Student: The target is a GT2 family glycosyltransferase from Micromonosporaceae.

Target sequence: MRIGPRVATVVVNYRHYDDTVRCLTSLQASDTADQRVIVVDNTEREHHGPDLTDLLDPAVEVVSAGDNIGFAAGCNIGIRAALASSAEFVWLLNPDAVVSAQTLTRLLQTAEEHPDAGIVGSRILDGGHPARILFNGGVIKGHGSTYHADAGVFDPSVPDGTVRDVDYVTGACFLIRRETLRQIGLLSEDYFLYYEETDYCLRAQQAGWRTVLAPYSRVWHYKRSAGRYPPPYYVYYMCRNRMHFSKRFFTAPLSEIESELEAFVTCWLRQVATHAPQLRAGYEKLVELALADGRDGRLGRRDDLDALVSG

Starting binder: MILNREQQIEQLDDALEFLADYNDDSEEFIEELREEQIAKIDEMGDIPEKDLQEFIAQMLTQHIIIR

The two are predicted to dock like this:
């Protein structure tokens, strides 16, 4: 008989303490108590916010990273802690997510019924529009172009069906089998933010593991408003990391990868041009920088993005 | 189910209403996007509902700010 919780649930916190409290509160209503909860705090040491340990159940483990080390590096702290124990699964869960009583139970049921599934995800709905699907499986087209199946569709009109193979699942709800972690290692920290979970799904698939979506498992994602156009870090990391991701997994000329990315860039630049036209030129420079950094392998955290767009 | 032009635009308008609220997009931006997407619908002709849902999912993935 196994001793200790089967699941290590890892939540990476960055400043927004109310989101994290809401997320963890939803975990308390779970049909199963068979989980250890680890919060990795990426909030900068010099940030004078509340002590996260005062806001959370004493049973919740809090580990300080001391700085914003990125999503993958934050998750990896929690994954390493999980692997040092008897956990059979690690569950990555975004702090701005809310789960149902059945979310984890259905993820585990799917993993048990499908031992060749290395990664299991949930249908993700919008917290602000709780019957609207944001994500029902990731689709990769061309040389790394992504979209979210059923985005915008009314949830009750889409049957749960049976287990489904998908190209990727989002880091918002990402259950990883221990054996998959042992075979292929941790998330790549080179990305800092965005594409690290997509990278992981493709590495797992190359090693023979399936990525699947669990029927009847749902998560509600409560995004923070970023305004009417994407923030500079979103555009930078999405562009740079797409270049890096596509170079790693696809055989294609860089010009084809850049051409596929233009569909996304055009949309983002139009949002900027419409809602903040004074920033358009700065965002164009930002895109050029991101593409160059991706082509040249200049990865990791970049700190000057807001100044670049404004200046 | 095969959708005609009116049925496709009805689903597009529902998706655009969601997008506008999700991003807090201006009416001007949404109207410009709508005109572009209708032109693409006209090129596609009558299509299965599944194909329209894929078209809309790609549009939303490209335009949703913050994931």
């Amino acid at each position: 008989m196994r001793i200790g919780p089967r699941v290590a649930t890892v939540v990476v916190n960055y400043r927004h303490y109310d989101d994290t409290v809401r997320c963890l509160t939803s975990l308390q209503a779970s049909d199963t108590a068979d989980q250890r909860v680890i919060v990795v705090d990426n909030t900068e040491r010099e940030h004078h916010g509340p002590d996260l340990t005062d806001l959370l159940d004493p049973a919740v483990e809090v580990v300080s990273a001391g700085d914003n080390i990125g999503f993958a590096a934050g998750c990896n702290i929690g994954i390493r802690a999980a692997l040092a124990s008897s956990a059979e699964f690690v569950w990555l869960l975004n702090p701005d997510a809310v789960v149902s009583a059945q979310t984890l139970t259905r993820l585990l049921q799917t993993a048990e019924e499908h031992p060749d599934a290395g990664i299991v995800g949930s249908r993700i709905l919008d917290g602000g529009h709780p019957a609207r699907i944001l994500f029902n499986g990731g689709v990769i087209k061309g040389h790394g172009s992504t979209y979210h199946a059923d985005a915008g569709v009314f949830d009750p009109s889409v049957p749960d069906g049976t287990v489904r193979d998908v190209d990727y699942v989002t880091g918002a709800c990402f259950l990883i089998r221990r054996e998959t972690l042992r075979q292929i290692g941790l998330l790549s920290e080179d990305y800092f933010l965005y594409y690290e979970e997509t990278d992981y799904c493709l590495r797992a698939q190359q090693a023979g593991w399936r990525t699947v979506l669990a029927p009847y498992s749902r998560v509600w994602h409560y995004k923070r408003s970023a305004g009417r156009y994407p923030p500079p870090y979103y555009v930078y990391y999405m562009c740079r990391n797409r270049m890096h991701f596509s170079k790693r997994f696809f055989t294609a000329p860089l010009s084809e990868i850049e051409s596929e990315l233009e569909a996304f860039v055009t949309c983002w630049l139009r949002q900027v041009a419409t809602h903040a036209p004074q920033l358009r030129a700065g965002y164009e420079k930002l895109v050029e920088l991101a593409l160059a950094d991706g082509r040249d392998g200049r990865l990791g955290r970049r700190d000057d993005l807001d100044a670049l767009v404004s200046g | 189910m095969i959708l005609n032009r009116e049925q496709q635009i009805e689903q597009l308008d529902d998706a655009l209403e969601f997008l506008a609220d999700y991003n807090d997009d201006s009416e001007e931006f949404i109207e410009e996007l709508r005109e572009e997407q209708i032109a693409k619908i006209d090129e596609m002709g009558d299509i299965p509902e599944k194909d329209l849902q894929e078209f809309i999912a790609q549009m939303l993935t490209q335009h949703i700010i913050i994931r």

All structures and binding outcomes here are computed rather than measured.

The first mutant is E36Q+L60S. Binder Glu36 forms a salt bridge with target Arg270, and Leu60 rests against target Ala151. Would this be an upgrade?

Tutor: No, a large predicted downgrade. Gln36 only hydrogen-bonds to Arg270, while Ser60 bonds to Ala151's backbone. Losing a charge pair and a hydrophobic side chain may both cost something.

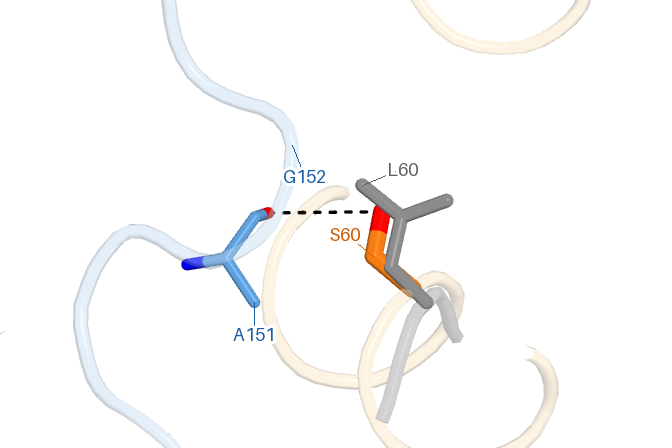
L60S beside target Ala151 and Gly152, with the old side chain gray, the new orange and target residues blue. Dashes in these pictures mark polar contacts in a single prediction; the discussion ignores those that don't recur across predictions.

Student: Binder Gln58 touches target Tyr147, and Ile65 meets target Arg228, Tyr229, Pro230 and Gln271. Good or bad for binding: Q58R+I65F?

Tutor: Good, by prediction, so this becomes the incumbent, the design we build on. Arg58 keeps Tyr147, and Phe65 trades Arg228 for target Tyr234. Aromatic packing may help, but neither substitution is isolated.

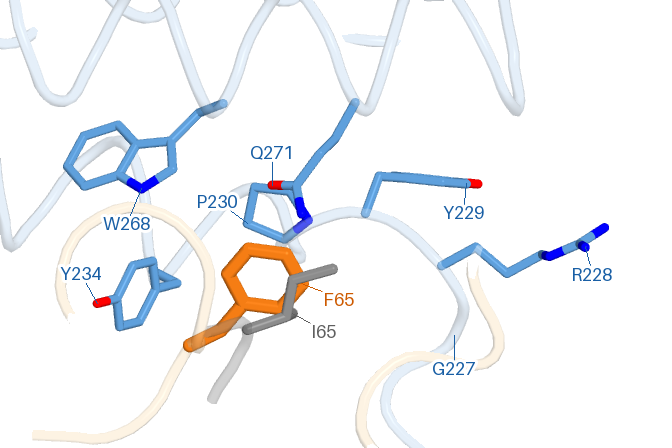
I65F among target Tyr229, Pro230, Tyr234 and Gln271.

Student: Next is Y22N+D25W+Q62M+R67Y. On the target, our Tyr22 touches Asp126 and Lys223, our Asp25 touches His275, our Gln62 meets Phe264 and Cys267, and our Arg67 pairs with Glu197. Does it gain or lose affinity?

Tutor: It loses predicted affinity. Trp25 adds contacts and Met62 preserves them, but Asn22 drops Asp126 and Tyr67 merely grazes target Tyr194. Losing the terminal arginine's salt bridge and hydrogen bonds plausibly contributes.

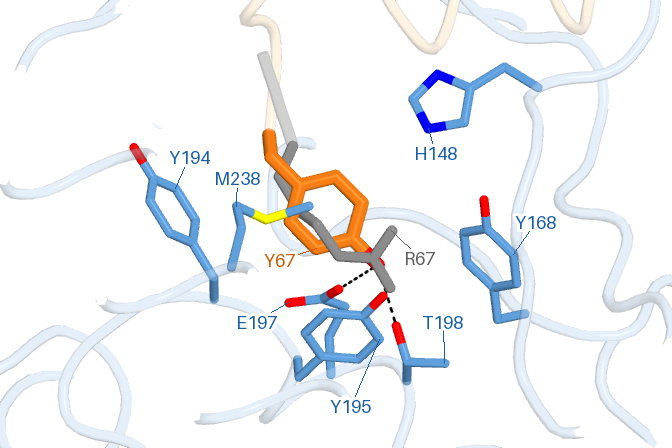
R67Y near target Tyr194, Tyr195, Glu197 and Thr198.

Student: Binder Glu32 has no lasting contact, while Phe65 sits against target Tyr229, Pro230, Tyr234 and Gln271. Would E32D+F65I be an upgrade?

Tutor: No, a modelled downgrade. Ile65 gains a backbone hydrogen bond to target Lys223 but loses Gln271. Reduced packing could matter, as could aspartate's poorer fit in the binder's second helix.

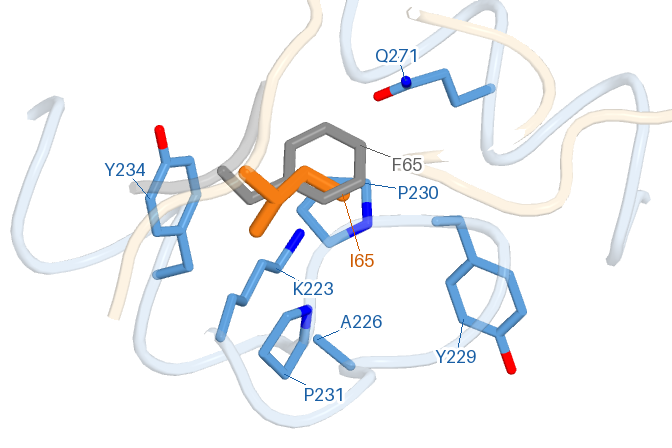
F65I near target Lys223, Tyr229, Tyr234 and Gln271.

Student: Binder Asp14 pairs with target Arg132, Ile56 brushes target Ala151, Thr61 bonds to target His148's backbone, and His63 touches target Cys267. Good or bad: D14E+I56W+T61E+H63D?

Tutor: Very bad, as predicted. No reliable bound arrangement emerges, so contacts cannot explain it.

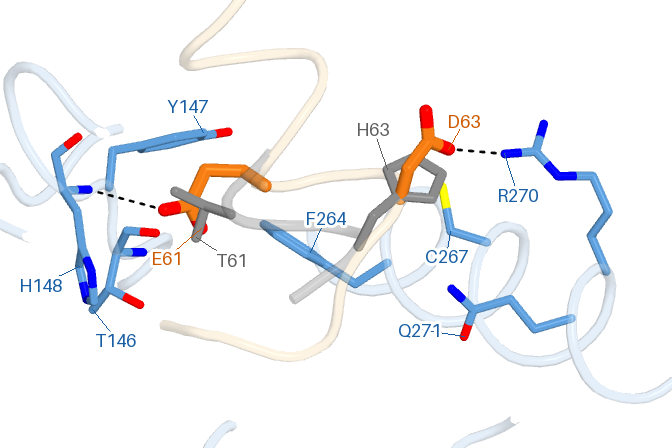
T61E+H63D with target Tyr147, His148, Cys267 and Gln271.

Student: Y22D+Q62W replaces the binder's tyrosine against target Asp126 and Lys223, and its glutamine against target Phe264 and Cys267. Does affinity rise or fall?

Tutor: Predicted affinity falls sharply, and the binder's placement is uncertain. An acid near Asp126 or excess bulk at position 62 could be responsible.

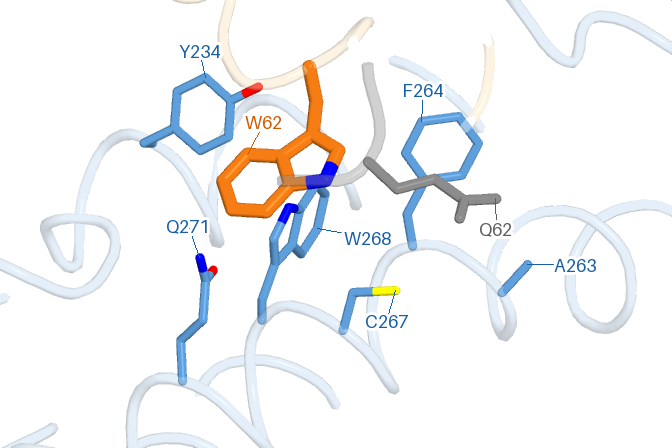
Q62W, laid onto the earlier design's pose, near target Phe264, Cys267 and Trp268.

Student: Binder Asn23 hydrogen-bonds to target Lys223, and Thr61 lies against target Tyr147 while bonding to His148's backbone. Is N23W+T61H an upgrade?

Tutor: No, a large computed downgrade. Trp23 touches target Gln271, while His61 packs more widely and bonds to target Thr146's backbone instead. The added packing apparently cannot replace the original hydrogen bonds.

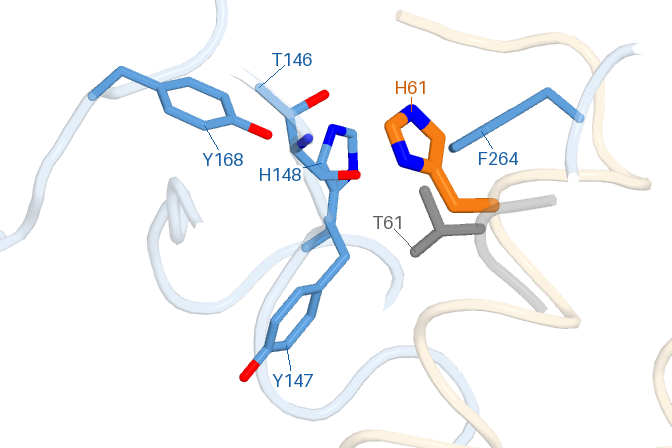
T61H among target Thr146, Tyr147, His148 and Phe264.

Student: Binder Phe29 lies along the target helix bearing Arg270, Gln271, Thr274 and His275, and Ala57 touches target Tyr147 and Ala151. Good or bad: F29Y+A57G?

Tutor: Bad, in the prediction. Tyr29 keeps the same partners, but Gly57 hardly reaches the target. Glycine removes a packing methyl group and may loosen the binder's third helix, though tyrosine could share the blame.

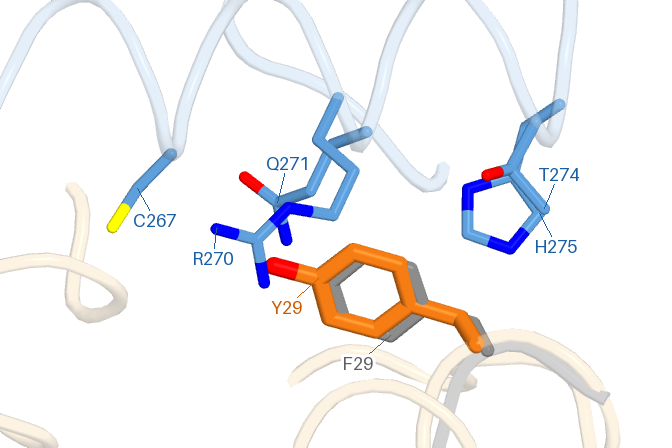
F29Y against target Arg270, Gln271, Thr274 and His275.

Student: Now F18W+E36D+Q62R+H63F. Binder Phe18 touches target His129, Arg132 and Gly152, Glu36 pairs with target Arg270, and Gln62 and His63 both meet target Cys267. Is affinity gained or lost?

Tutor: It gains predicted affinity and becomes the incumbent. Trp18 hydrogen-bonds to target Asp126 and reaches Leu134. Arg62 adds target Ala263, Phe63 rests on target Cys267 and Gln271, and Asp36 only skims Arg270. Tryptophan's broad ring and NH donor seem suited to this partly acidic patch, but credit cannot be separated.

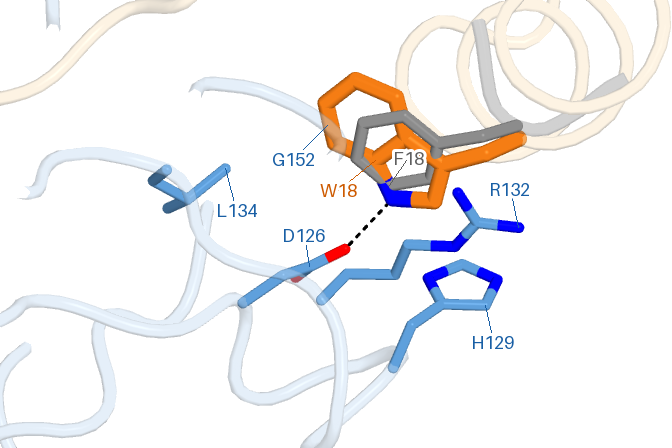
F18W among target Asp126, His129, Arg132 and Leu134.

Student: Binder Tyr22 now touches target Asp126, Leu134 and Lys223, and Phe65 only target Tyr234. Would Y22K+F65I be an upgrade?

Tutor: No, more of a predicted wash, so the incumbent stays. Lys22 forms a salt bridge with Asp126, and Ile65 shifts to Lys223. The charge pair may offset lost ring packing.

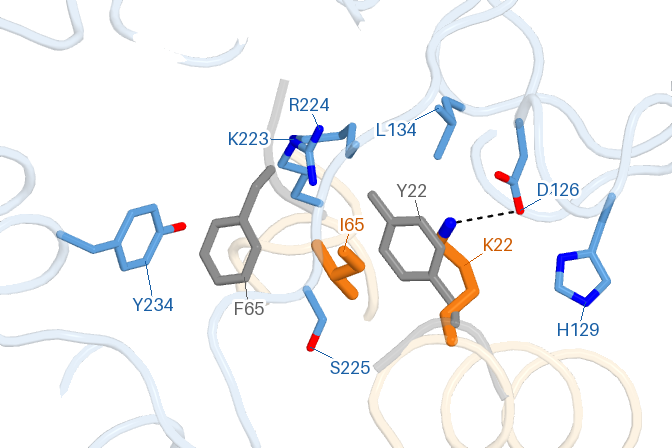
Y22K+F65I with target Asp126, Leu134, Lys223 and Tyr234.

Student: In the binder's loops, Asp25 grazes target Arg228, Gln271 and His275, and Phe65 meets target Tyr234. Good or bad: D25S+F65I?

Tutor: Good, by prediction, and both substitutions carry forward. Ser25 makes little contact, Ile65 keeps Tyr234, and binder Tyr22 regains a backbone hydrogen bond to target Lys223. These small changes explain little, and F65I's mixed showing suggests that its companions matter.

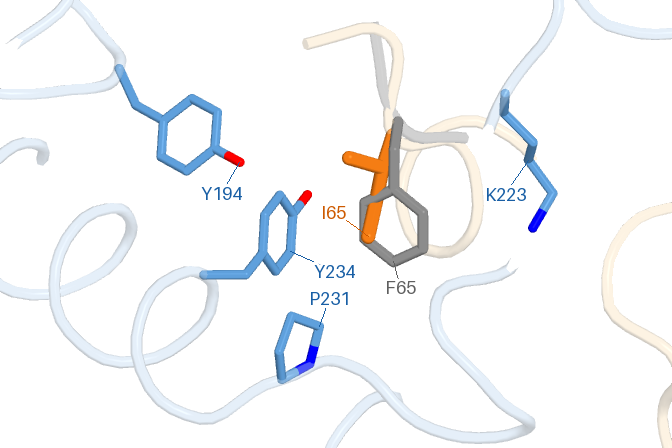
F65I near target Tyr194, Lys223, Pro231 and Tyr234.

Student: In the binder's tail, Ile66 makes backbone hydrogen bonds to target Asn94 and His221, and Arg67 pairs with target Glu196 and Glu197. Does I66Y+R67Y gain or lose affinity?

Tutor: It loses modelled affinity. Tyr66 bonds to target His148 and Tyr67 touches His221, but the bonds you name disappear. A neutral ring probably serves that acidic site less well than arginine.

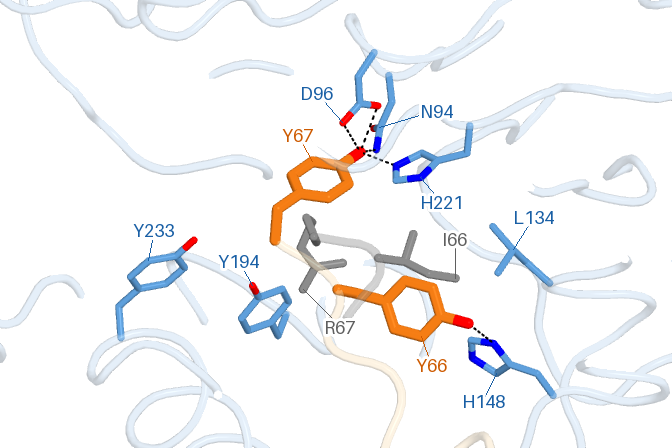
I66Y+R67Y, with the old binder laid onto the new pose, near target Asn94, His148, Tyr194 and His221.

Student: Binder Asp14 pairs with target Arg132, Phe29 covers the target's Arg270 helix, and Glu54 and Ala57 touch target Tyr147. Is D14P+F29I+E54H+A57V an upgrade?

Tutor: No, a large predicted downgrade. Pro14 and His54 hold no steady contact, Ile29 loses target Gln271 and His275, and Val57 moves to target Asp150. Several anchors seem to weaken together, and proline may distort the first helix.

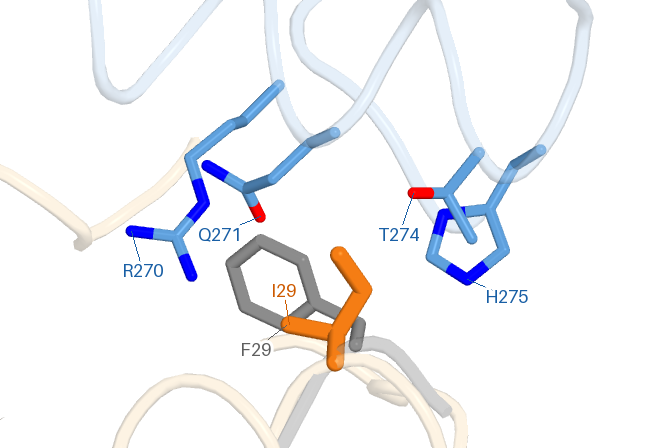
F29I beside target Arg270, Gln271, Thr274 and His275.

Student: Binder Tyr22 rests on target Asp126, Leu134 and Lys223, and Thr61 on target Tyr147 and His148. Good or bad: Y22D+T61D?

Tutor: Very bad, the predictions say. Asp22 pairs with Lys223 but sits near the negative Asp126, while Asp61 loses the bond to His148's backbone. Repulsion and that missing bond are likely causes.

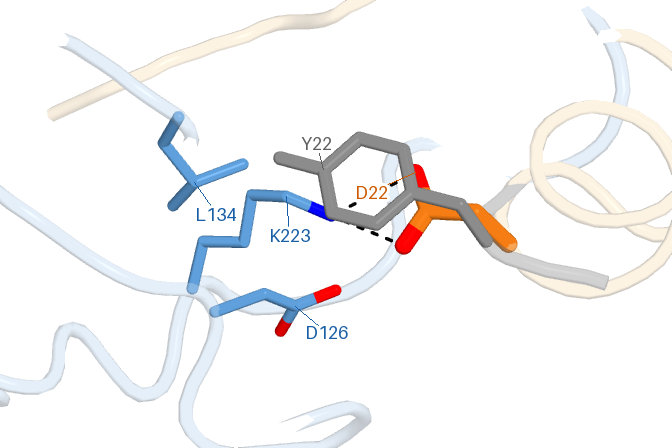
Y22D near target Asp126, Leu134 and Lys223.

Student: Which design is best overall?

Tutor: The incumbent, F18W+D25S+E36D+Q58R+Q62R+H63F, with position 65 back to isoleucine. It is predicted to bind far better than the start.

Final binder: MILNREQQIEQLDDALEWLADYNDSSEEFIEELREDQIAKIDEMGDIPEKDLQEFIARMLTRFIIIR

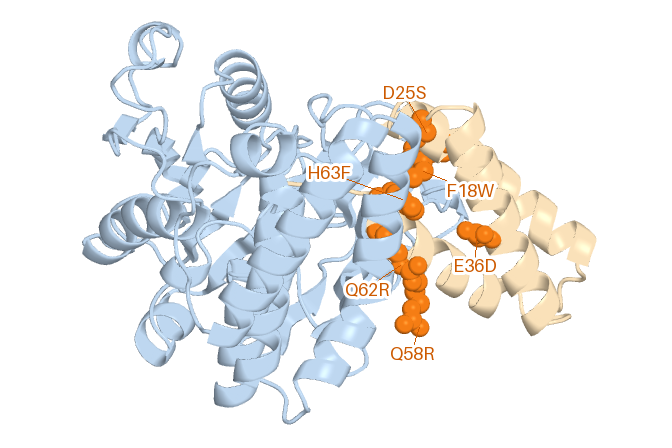
The final complex, with the target pale blue, the binder pale orange and side chains differing from the start as orange spheres.

Student: What does this target want from a binder?

Tutor: Since substitutions come in groups, individual preferences are inferences. On the binder's first helix, the predictions favor an acidic Asp14 for target Arg132, a hydrogen-bonding ring at 18 for target Asp126, and Asn23 for target Lys223. Position 22 suits tyrosine, or perhaps lysine. On the second helix, they favor Phe29 spread along the target's Arg270 helix.

On the third, they favor small Ala57 and hydrogen-bonding Thr61 by target Tyr147 and His148, with long Arg62 and aromatic Phe63 by target Cys267. The tail does best with hydrophobic residues at 65 and 66, and a positive Arg67 for target Glu196 and Glu197.

They argue against acids at 22 or 61, tyrosine at 67, glycine or proline within the helices, and trading well-placed hydrogen bonds for bulk.